# Editing a minibinder against a PadR family regulator

The target is a transcription regulator PadR N-terminal domain-containing protein: MNAENVKSQMRKGTLEYCILLLLKKEPAYTSDIIQKLQEAKLIVVEGTLYPLLTRLKNSELLSYQWIESTQGPPRKYYQLTEKGELFLGELETSWQELNNTINHIRNN

The starting design is an 86-residue helical minibinder: GKEEEIAEEILRAIRSGKKSVKEIMKIIYYAGEKLGDSRKLLEDVRDDLYMELDIVDFLKGLTEEEKERRKENYYAILKEIKKALQ

This is the structural model for those sequences.
């Protein structure tokens, strides 16, 4: 069993949840999302973030618009949708349930 | 859809750095002809390159030289895509 493979599997669902949490706090550019994830010590490997954002957008949990810039190409600016806020509430409950299960097993 | 999947494959080829700008443009035109919508594919690849430019400086595992080479390549391809879309 390879520990890095197990960590990768755990990160996938965690990254989506963290992206939704970041966007609940405030709308953000893609670069802001990657910076905040890295500040939280979640390493974002090339080719990981875009599929996650695409899946969340296609599920209508977030939306974006292009913002024009005088100093570079246009940038995607993401925000959480109303459906995304409801879904995040479900994830917060599920996360607490998982945490409680793990702590029960750890302590008993 | 199928167009988004093909645009993602083209983006992976672009990120590899192994194909010239001319080769990438030929791939886009060939795939666009097969899909019956070269304009849509050009727009999808353009949008993917904009996203890449927004994040490239934050990628782990790339040297500053590799990041700059990627940006130069992305801008060169974008220039050709924008000409084709005009």
């Amino acid at each position: 069993m390879n520990a890095e493979n197990v960590k990768s599997q755990m990160r996938k669902g965690t990254l989506e949840y963290c992206i939704l949490l970041l966007l609940k706090k405030e709308p953000a550019y893609t670069s802001d999302i990657i910076q905040k994830l890295q500040e939280a010590k979640l390493i974002v490997v090339e080719g990981t973030l875009y599929p996650l954002l695409t899946r969340l957008k296609n599920s209508e949990l977030l939306s974006y618009q292009w913002i024009e810039s005088t100093q570079g190409p246009p940038r995607k600016y993401y925000q959480l949708t109303e459906k995304g806020e409801l879904f995040l509430g479900e994830l917060e409950t599920s996360w607490q349930e998982l945490n409680n299960t793990i702590n029960h097993i750890r302590n008993n | 859809g199928k167009e988004e999947e093909i645009a993602e494959e083209i983006l992976r080829a672009i990120r590899s750095g192994k194909k010239s700008v001319k080769e990438i443009m030929k791939i886009i035109y060939y795939a666009g002809e097969k899909l019956g919508d070269s304009r849509k594919l050009l727009e999808d690849v353009r949008d993917d390159l904009y996203m890449e430019l927004d994040i490239v400086d934050f990628l782990k595992g790339l040297t500053e030289e590799e990041k700059e080479r990627r940006k130069e390549n992305y801008y060169a391809i974008l220039k050709e895509i924008k000409k084709a879309l005009q």

The binder's third helix supplies most of the starting interface. It lies against the target's helical residues Thr30, Ser31, Ile34 and Tyr50, and reaches the target's Trp66, Pro73, Pro74 and Arg75 in strands and a loop. Binder Arg15 and Arg70, from the first and fourth helices, pair with target Glu46. Both chains have a Tyr50.

All structures and binding changes here come from computational prediction, with no laboratory measurement. Each step edits the parent, meaning the best design so far, and its edits carry forward only if the variant outperforms that parent in silico.

## The third helix and its surroundings

What happens when M51E/D57N/F58H changes the third helix?

Predicted binding is stronger, and this variant becomes the parent. Binder Met51 only rests against target Tyr50. Glu51 keeps that contact, hydrogen-bonds to target Thr30 and Tyr78, and forms a salt bridge with target Lys76. Binder position 57 has no lasting contact either way, while His58 keeps target Ser31 but gives up the phenylalanine's contacts with Ile34, Gln35 and Gln38. A carboxylate suits a site lined with hydroxyls and a lysine, making Glu51 a plausible contributor, though the combined edits prevent assigning credit.

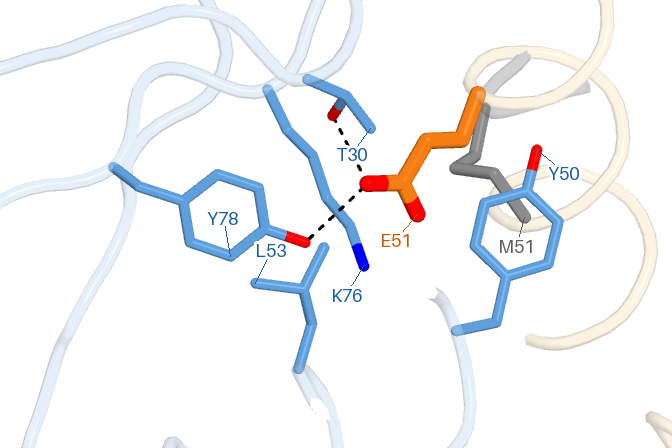
M51E is shown with the old side chain in gray, the new in orange, and target Thr30, Tyr50, Leu53, Lys76 and Tyr78 in blue. Here and below, any dashes link polar atoms that lie close in one sampled model; the text counts only contacts that most of the models share.

How does S38V, near the start of the same helix, fare?

It is computed to be neutral. Neither serine nor valine stays in touch with the target, so exchanging a hydroxyl for a branched nonpolar group has no evident bearing on the interface.

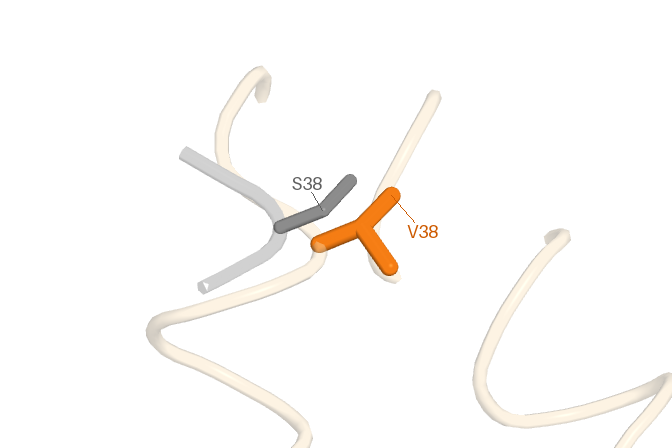
S38V is shown, with no target residue near enough to draw.

What follows from E51L/E52Q/R70H, spanning the third and fourth helices?

The result is a predicted loss. Binder Leu51 still touches target Thr30, Tyr50 and Lys76 but cannot make glutamate's polar bonds. Binder Gln52 removes a negative charge near target Glu46, yet retains only part of its predecessor's hold on target Tyr50. Binder His70 loses the salt bridge to target Glu46. The lost bonds probably outweigh any relief from repulsion.

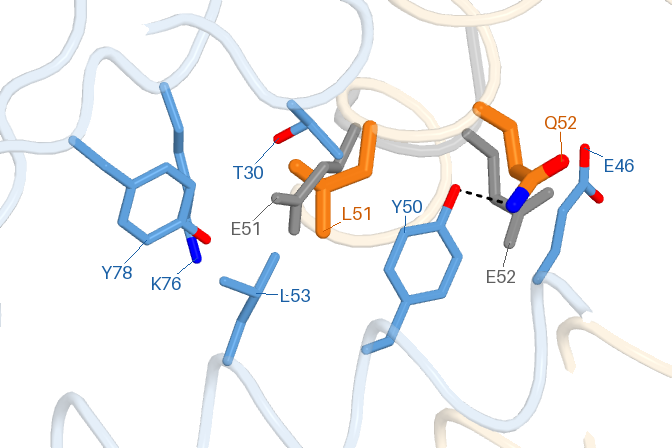
E51L/E52Q appears among target Thr30, Glu46, Tyr50, Lys76 and Tyr78.

What does D54E do by lengthening an acidic side chain in the third helix?

Predicted binding hardly moves. Like aspartate, binder Glu54 hydrogen-bonds to the side chain and backbone of target Ser31 and pairs with target Arg75, so either acid seems to serve. Binder Glu51 meanwhile loses its bonds to target Lys76 and Tyr78, a warning that a missing contact does not always change the outcome.

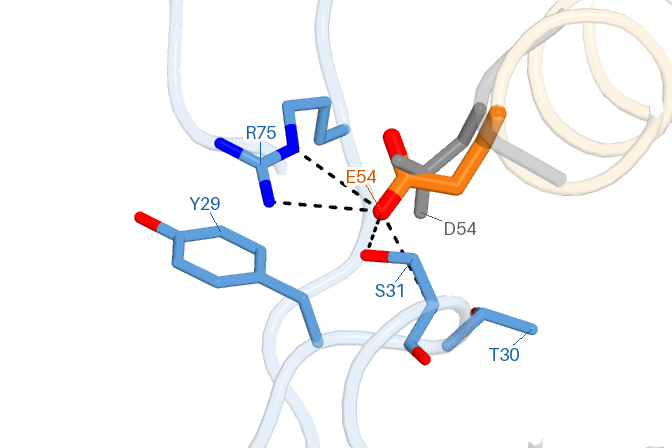
D54E is drawn beside target Tyr29, Thr30, Ser31 and Arg75.

What is the effect of Y75F, which removes a hydroxyl in the fourth helix?

The variant ties with the parent in silico. Binder Tyr75 only grazes target Pro73, and phenylalanine settles against it more fully. Neither the hydroxyl nor the closer contact appears to count for much.

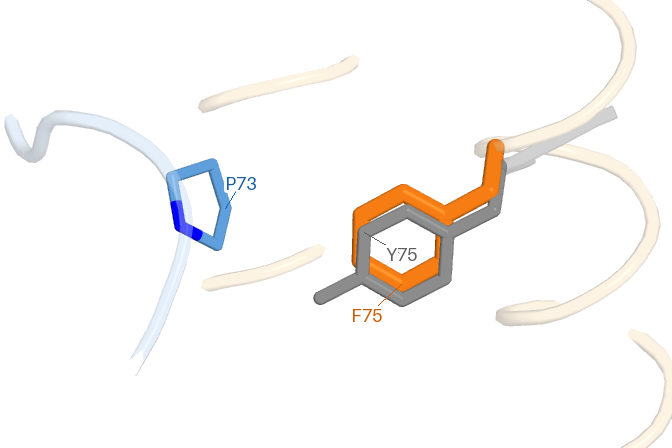
Y75F is shown next to target Pro73.

How does the third helix respond to E51L alone?

Predicted binding is weaker. Leucine stays against target Thr30 and Tyr50, but the hydrogen bonds to target Thr30 and Tyr78 disappear, along with the salt bridge to Lys76. Because this edit stands alone, it supports the inference that binder position 51 benefits from polar, charged chemistry beyond simply filling space.

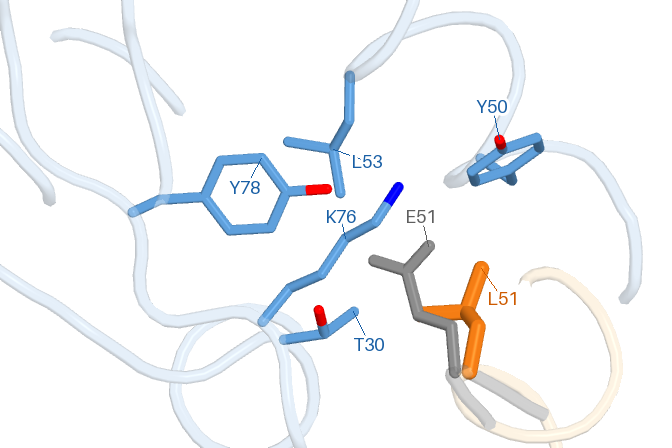
E51L faces target Thr30, Tyr50, Leu53, Lys76 and Tyr78.

## The third helix and the loop after it

What comes of K60I, in the loop following the third helix?

There is no appreciable predicted change. Lysine and isoleucine both lean on target Gln38, which suggests that this contact does not depend on a positive charge.

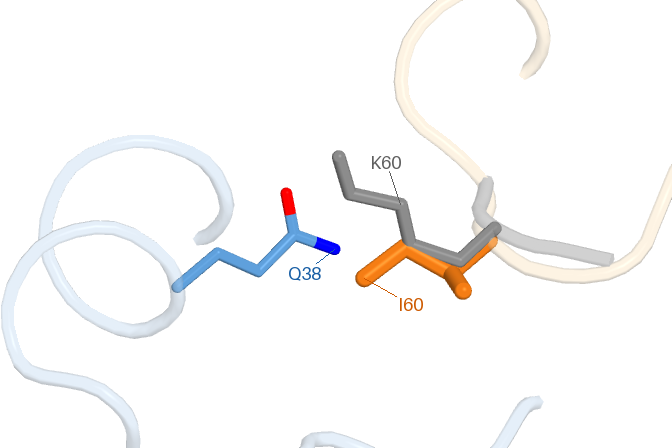
K60I is drawn with target Gln38.

How does R15T/Y50V/E51W, in the first and third helices, compare with the parent?

It underperforms by a wide margin in silico. The variant cannot be placed reliably on the target, so only the parent's contacts offer clues. There, binder Arg15 pairs with target Glu46, binder Tyr50 lies against target Trp66, Pro73 and Pro74, and binder Glu51 occupies its polar site. Shortening the first two and putting a bulky ring at the third could disturb all these patches, but their shares of the loss are unknown.

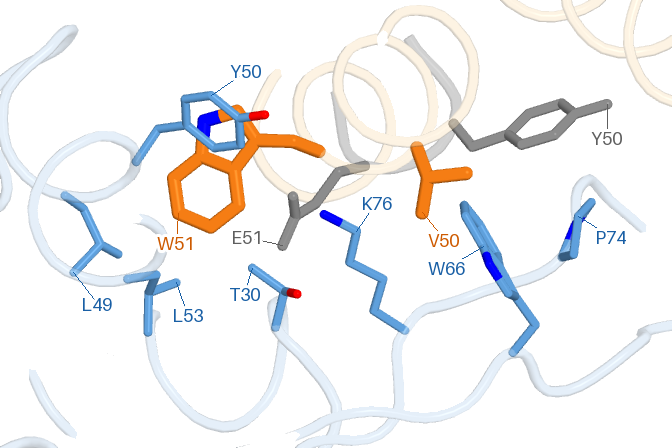
Y50V/E51W is shown with target residues including Thr30, Tyr50, Trp66, Pro74 and Lys76.

What does D54E/I55L/H58F do toward the end of the third helix?

The combination is computed to be unfavorable. Binder Glu54 keeps target Ser31 and Arg75, binder Leu55 keeps target Thr30 and Ile34, and binder Phe58 adds target Ile34, Gln35 and Gln38. Elsewhere, however, binder Glu51 loses its salt bridge to target Lys76, and binder Lys60 leaves target Gln38. The new shapes may shift how the helix sits. Broader contact at an edited position does not guarantee a predicted gain.

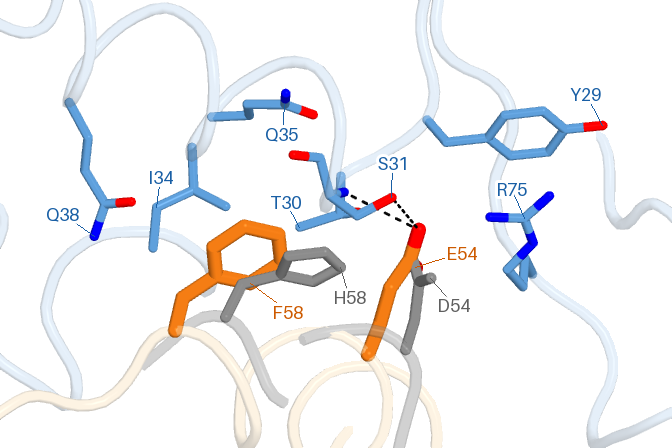
D54E/H58F appears near target Thr30, Ser31, Ile34, Gln35, Gln38 and Arg75.

What about R15K/H58F/K67V, spread over the first, third and fourth helices?

Predicted binding stays about level. Binder Lys15 preserves the salt bridge to target Glu46, as its charge would suggest. Binder Phe58 adds contact with target Gln35 and a backbone hydrogen bond to Gln38, without evident net benefit. Binder position 67 has no steady partner before or after.

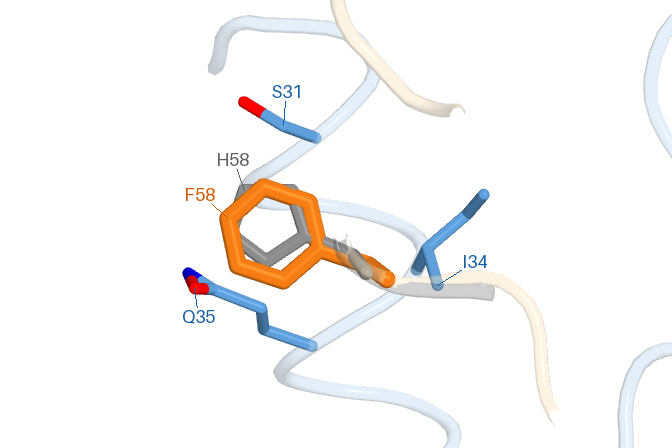
H58F is shown beside target Ser31, Ile34 and Gln35.

Where does E51L/L53Y/D54Q, in the third helix, leave the design?

It brings a large predicted loss, and no trustworthy bound arrangement emerges. The edits remove the acids that pair with target Lys76 and Arg75 in the parent, and put a larger ring where binder Leu53 meets target Pro73. Since E51L alone costs less, the other edits probably add to the damage, singly or together.

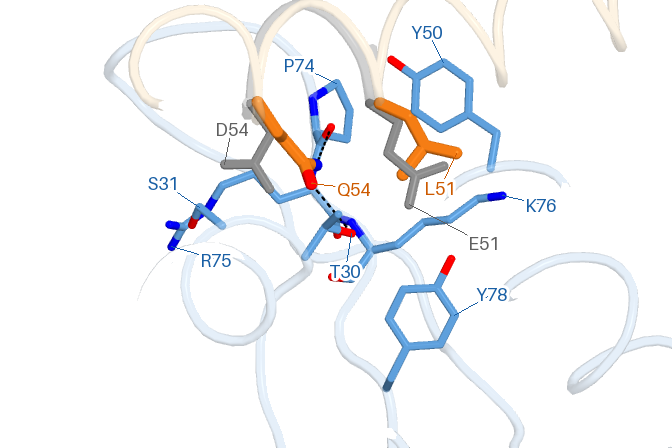
E51L/D54Q is drawn with target Thr30, Ser31, Tyr50, Arg75, Lys76 and Tyr78.

What happens when Y50N trades a ring for an amide in the third helix?

Predicted binding is much weaker. Binder Asn50 still touches target Trp66, Pro73 and Pro74, so the identity of its partners does not explain the drop. The quality of contact may: tryptophan and proline offer broad faces that suit an aromatic ring, and a small polar amide covers them poorly.

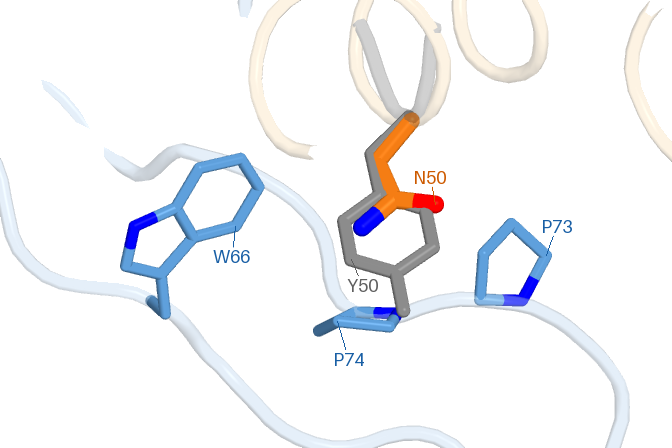
Y50N is shown against target Trp66, Pro73 and Pro74.

How does R46E/I55L/E64P, in the third and fourth helices, perform?

This variant underperforms in silico. Binder positions 46 and 64 make no sustained target contact, and Leu55 retains target Thr30 and Ile34. Binder Glu51, though, loses its close fit against target Thr30 and its salt bridge to Lys76. That bridge also disappears in the earlier step containing I55L, which casts suspicion on leucine without isolating it. A proline in a helix or the charge reversal could also unsettle the binder itself.

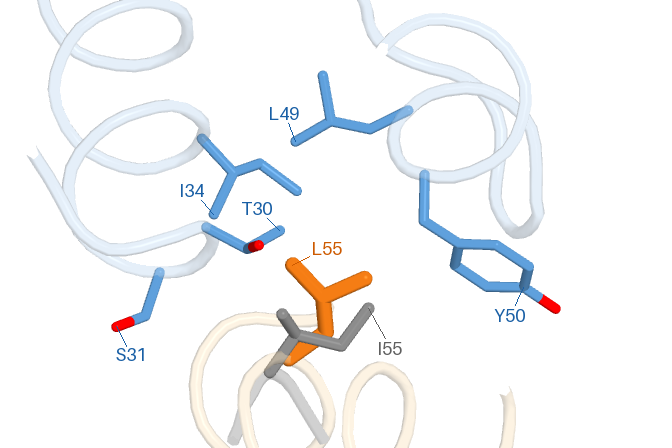
I55L sits among target Thr30, Ser31, Ile34, Leu49 and Tyr50.

What does reversing a third-helix charge with E51K do?

The edit is computed to be strongly unfavorable. The binder's placement becomes too uncertain for new contacts to be read. Lysine would bring a positive charge toward target Lys76 and could not accept hydrogen bonds from target Thr30 and Tyr78 as glutamate does. Repulsion would explain why it fares worse than uncharged leucine.

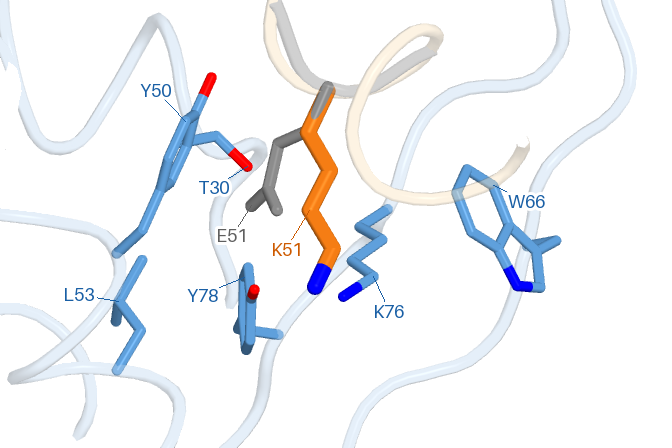
E51K, laid onto the parent's pose, is shown with target Thr30, Tyr50, Trp66, Lys76 and Tyr78.

## The first helix and the interface rim

What is the effect of E8H in the first helix?

It gives a predicted gain, and the variant becomes the parent. Binder Glu8 merely brushes target Pro51, whereas His8 lies against target Tyr50 and Pro51 and hydrogen-bonds to Thr54. Histidine's flat ring and polar nitrogens seem well matched to this mix of rings and a hydroxyl. Binder Glu4 also gains a salt bridge to target Lys57, suggesting that the first helix engages more fully.

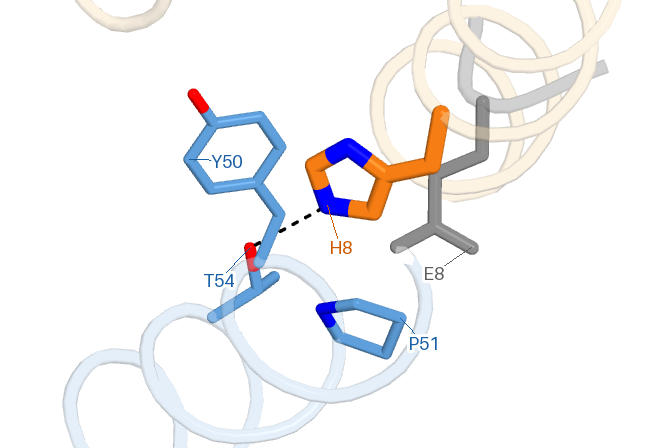
E8H is shown with target Tyr50, Pro51 and Thr54.

What follows when D48G removes a side chain from the third helix?

The computed outcome is essentially unchanged. Binder position 48 only skims target Tyr50 with either residue, so there seems little to lose. Elsewhere, binder Arg15 loses its salt bridge to target Glu46 and binder Glu52 a hydrogen bond to target Tyr50, while binder His8 fits closer to target Thr54.

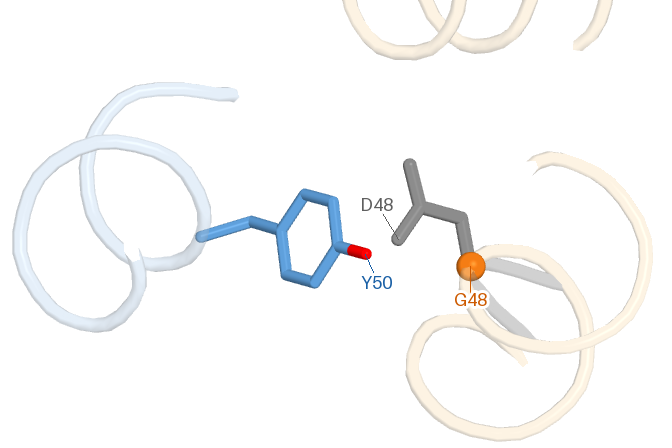
D48G is drawn beside target Tyr50.

How does K60L fare in the loop after the third helix?

It matches the parent in silico. Leucine touches target Gln38, as lysine and isoleucine do, reinforcing the impression of a tolerant position. The salt bridge from binder Arg15 to target Glu46 again drops out at no apparent cost.

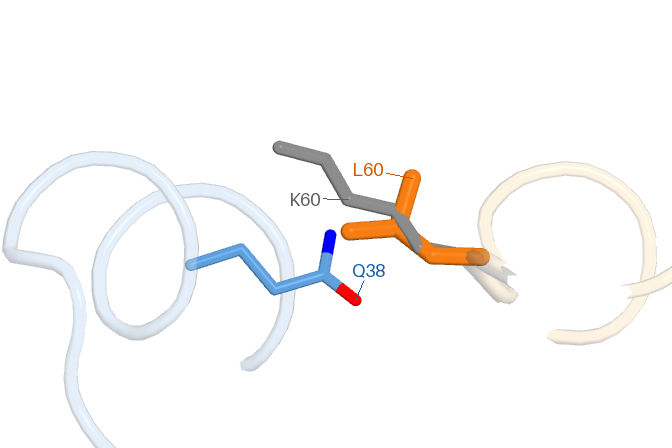
K60L appears next to target Gln38.

What does D37N/D48G/K60L do across the third helix and its flanking loops?

Together the edits are computed to be neutral. Binder position 37 has no persistent partner either way, Gly48 remains marginal to target Tyr50, and Leu60 keeps target Gln38. Binder His8 and Glu51 fit closer to target Thr54 and Tyr78, respectively, while binder Arg15 loses its salt bridge. These shifts may offset one another or simply be minor.

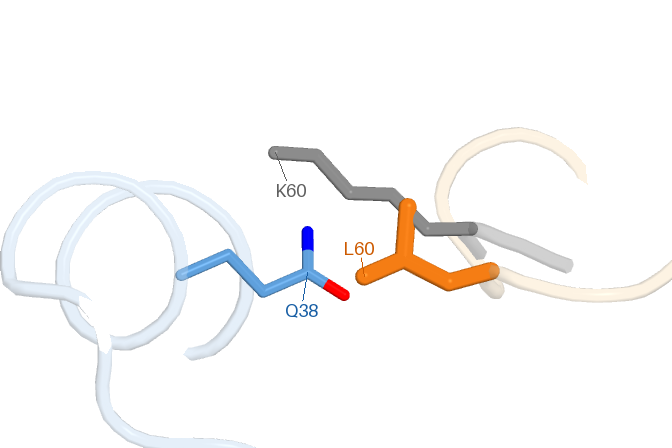
K60L from this combination is shown with target Gln38.

## The whole interface

The best design overall carries E8H/M51E/D57N/F58H. Its modelled interface is confident, and its predicted binding is far stronger than that of the starting design.

Its sequence is: GKEEEIAHEILRAIRSGKKSVKEIMKIIYYAGEKLGDSRKLLEDVRDDLYEELDIVNHLKGLTEEEKERRKENYYAILKEIKKALQ

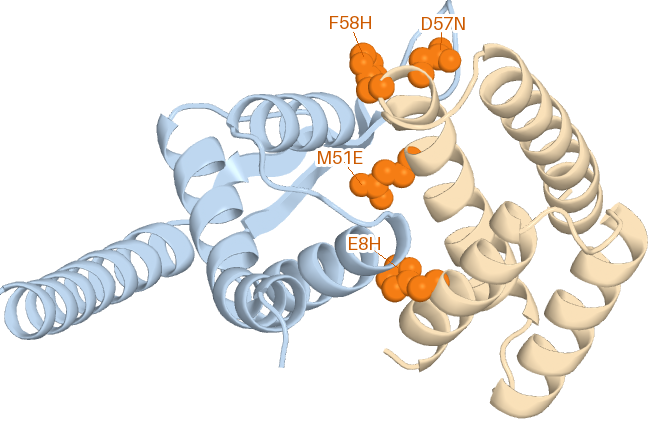
The final complex shows the target in pale blue and the binder in pale orange, with side chains that differ from the start as orange spheres.

The predictions favor a binder whose third helix combines acidic and aromatic side chains. Single edits support glutamate at binder position 51, facing target Thr30, Lys76 and Tyr78, and tyrosine at binder position 50, covering target Trp66, Pro73 and Pro74. They also support histidine at binder position 8, where the first helix meets target Tyr50, Pro51 and Thr54.

Either acid at binder position 54 serves target Ser31 and Arg75. Keeping binder Ile55 against target Thr30 and Ile34, and binder Arg70 opposite target Glu46, is prudent, although that evidence comes from combined edits. Binder positions 38, 48, 60 and 75 tolerate the replacements tried. The predictions argue most directly against a small polar residue such as asparagine at binder position 50, and against leucine or, especially, a positive charge at binder position 51.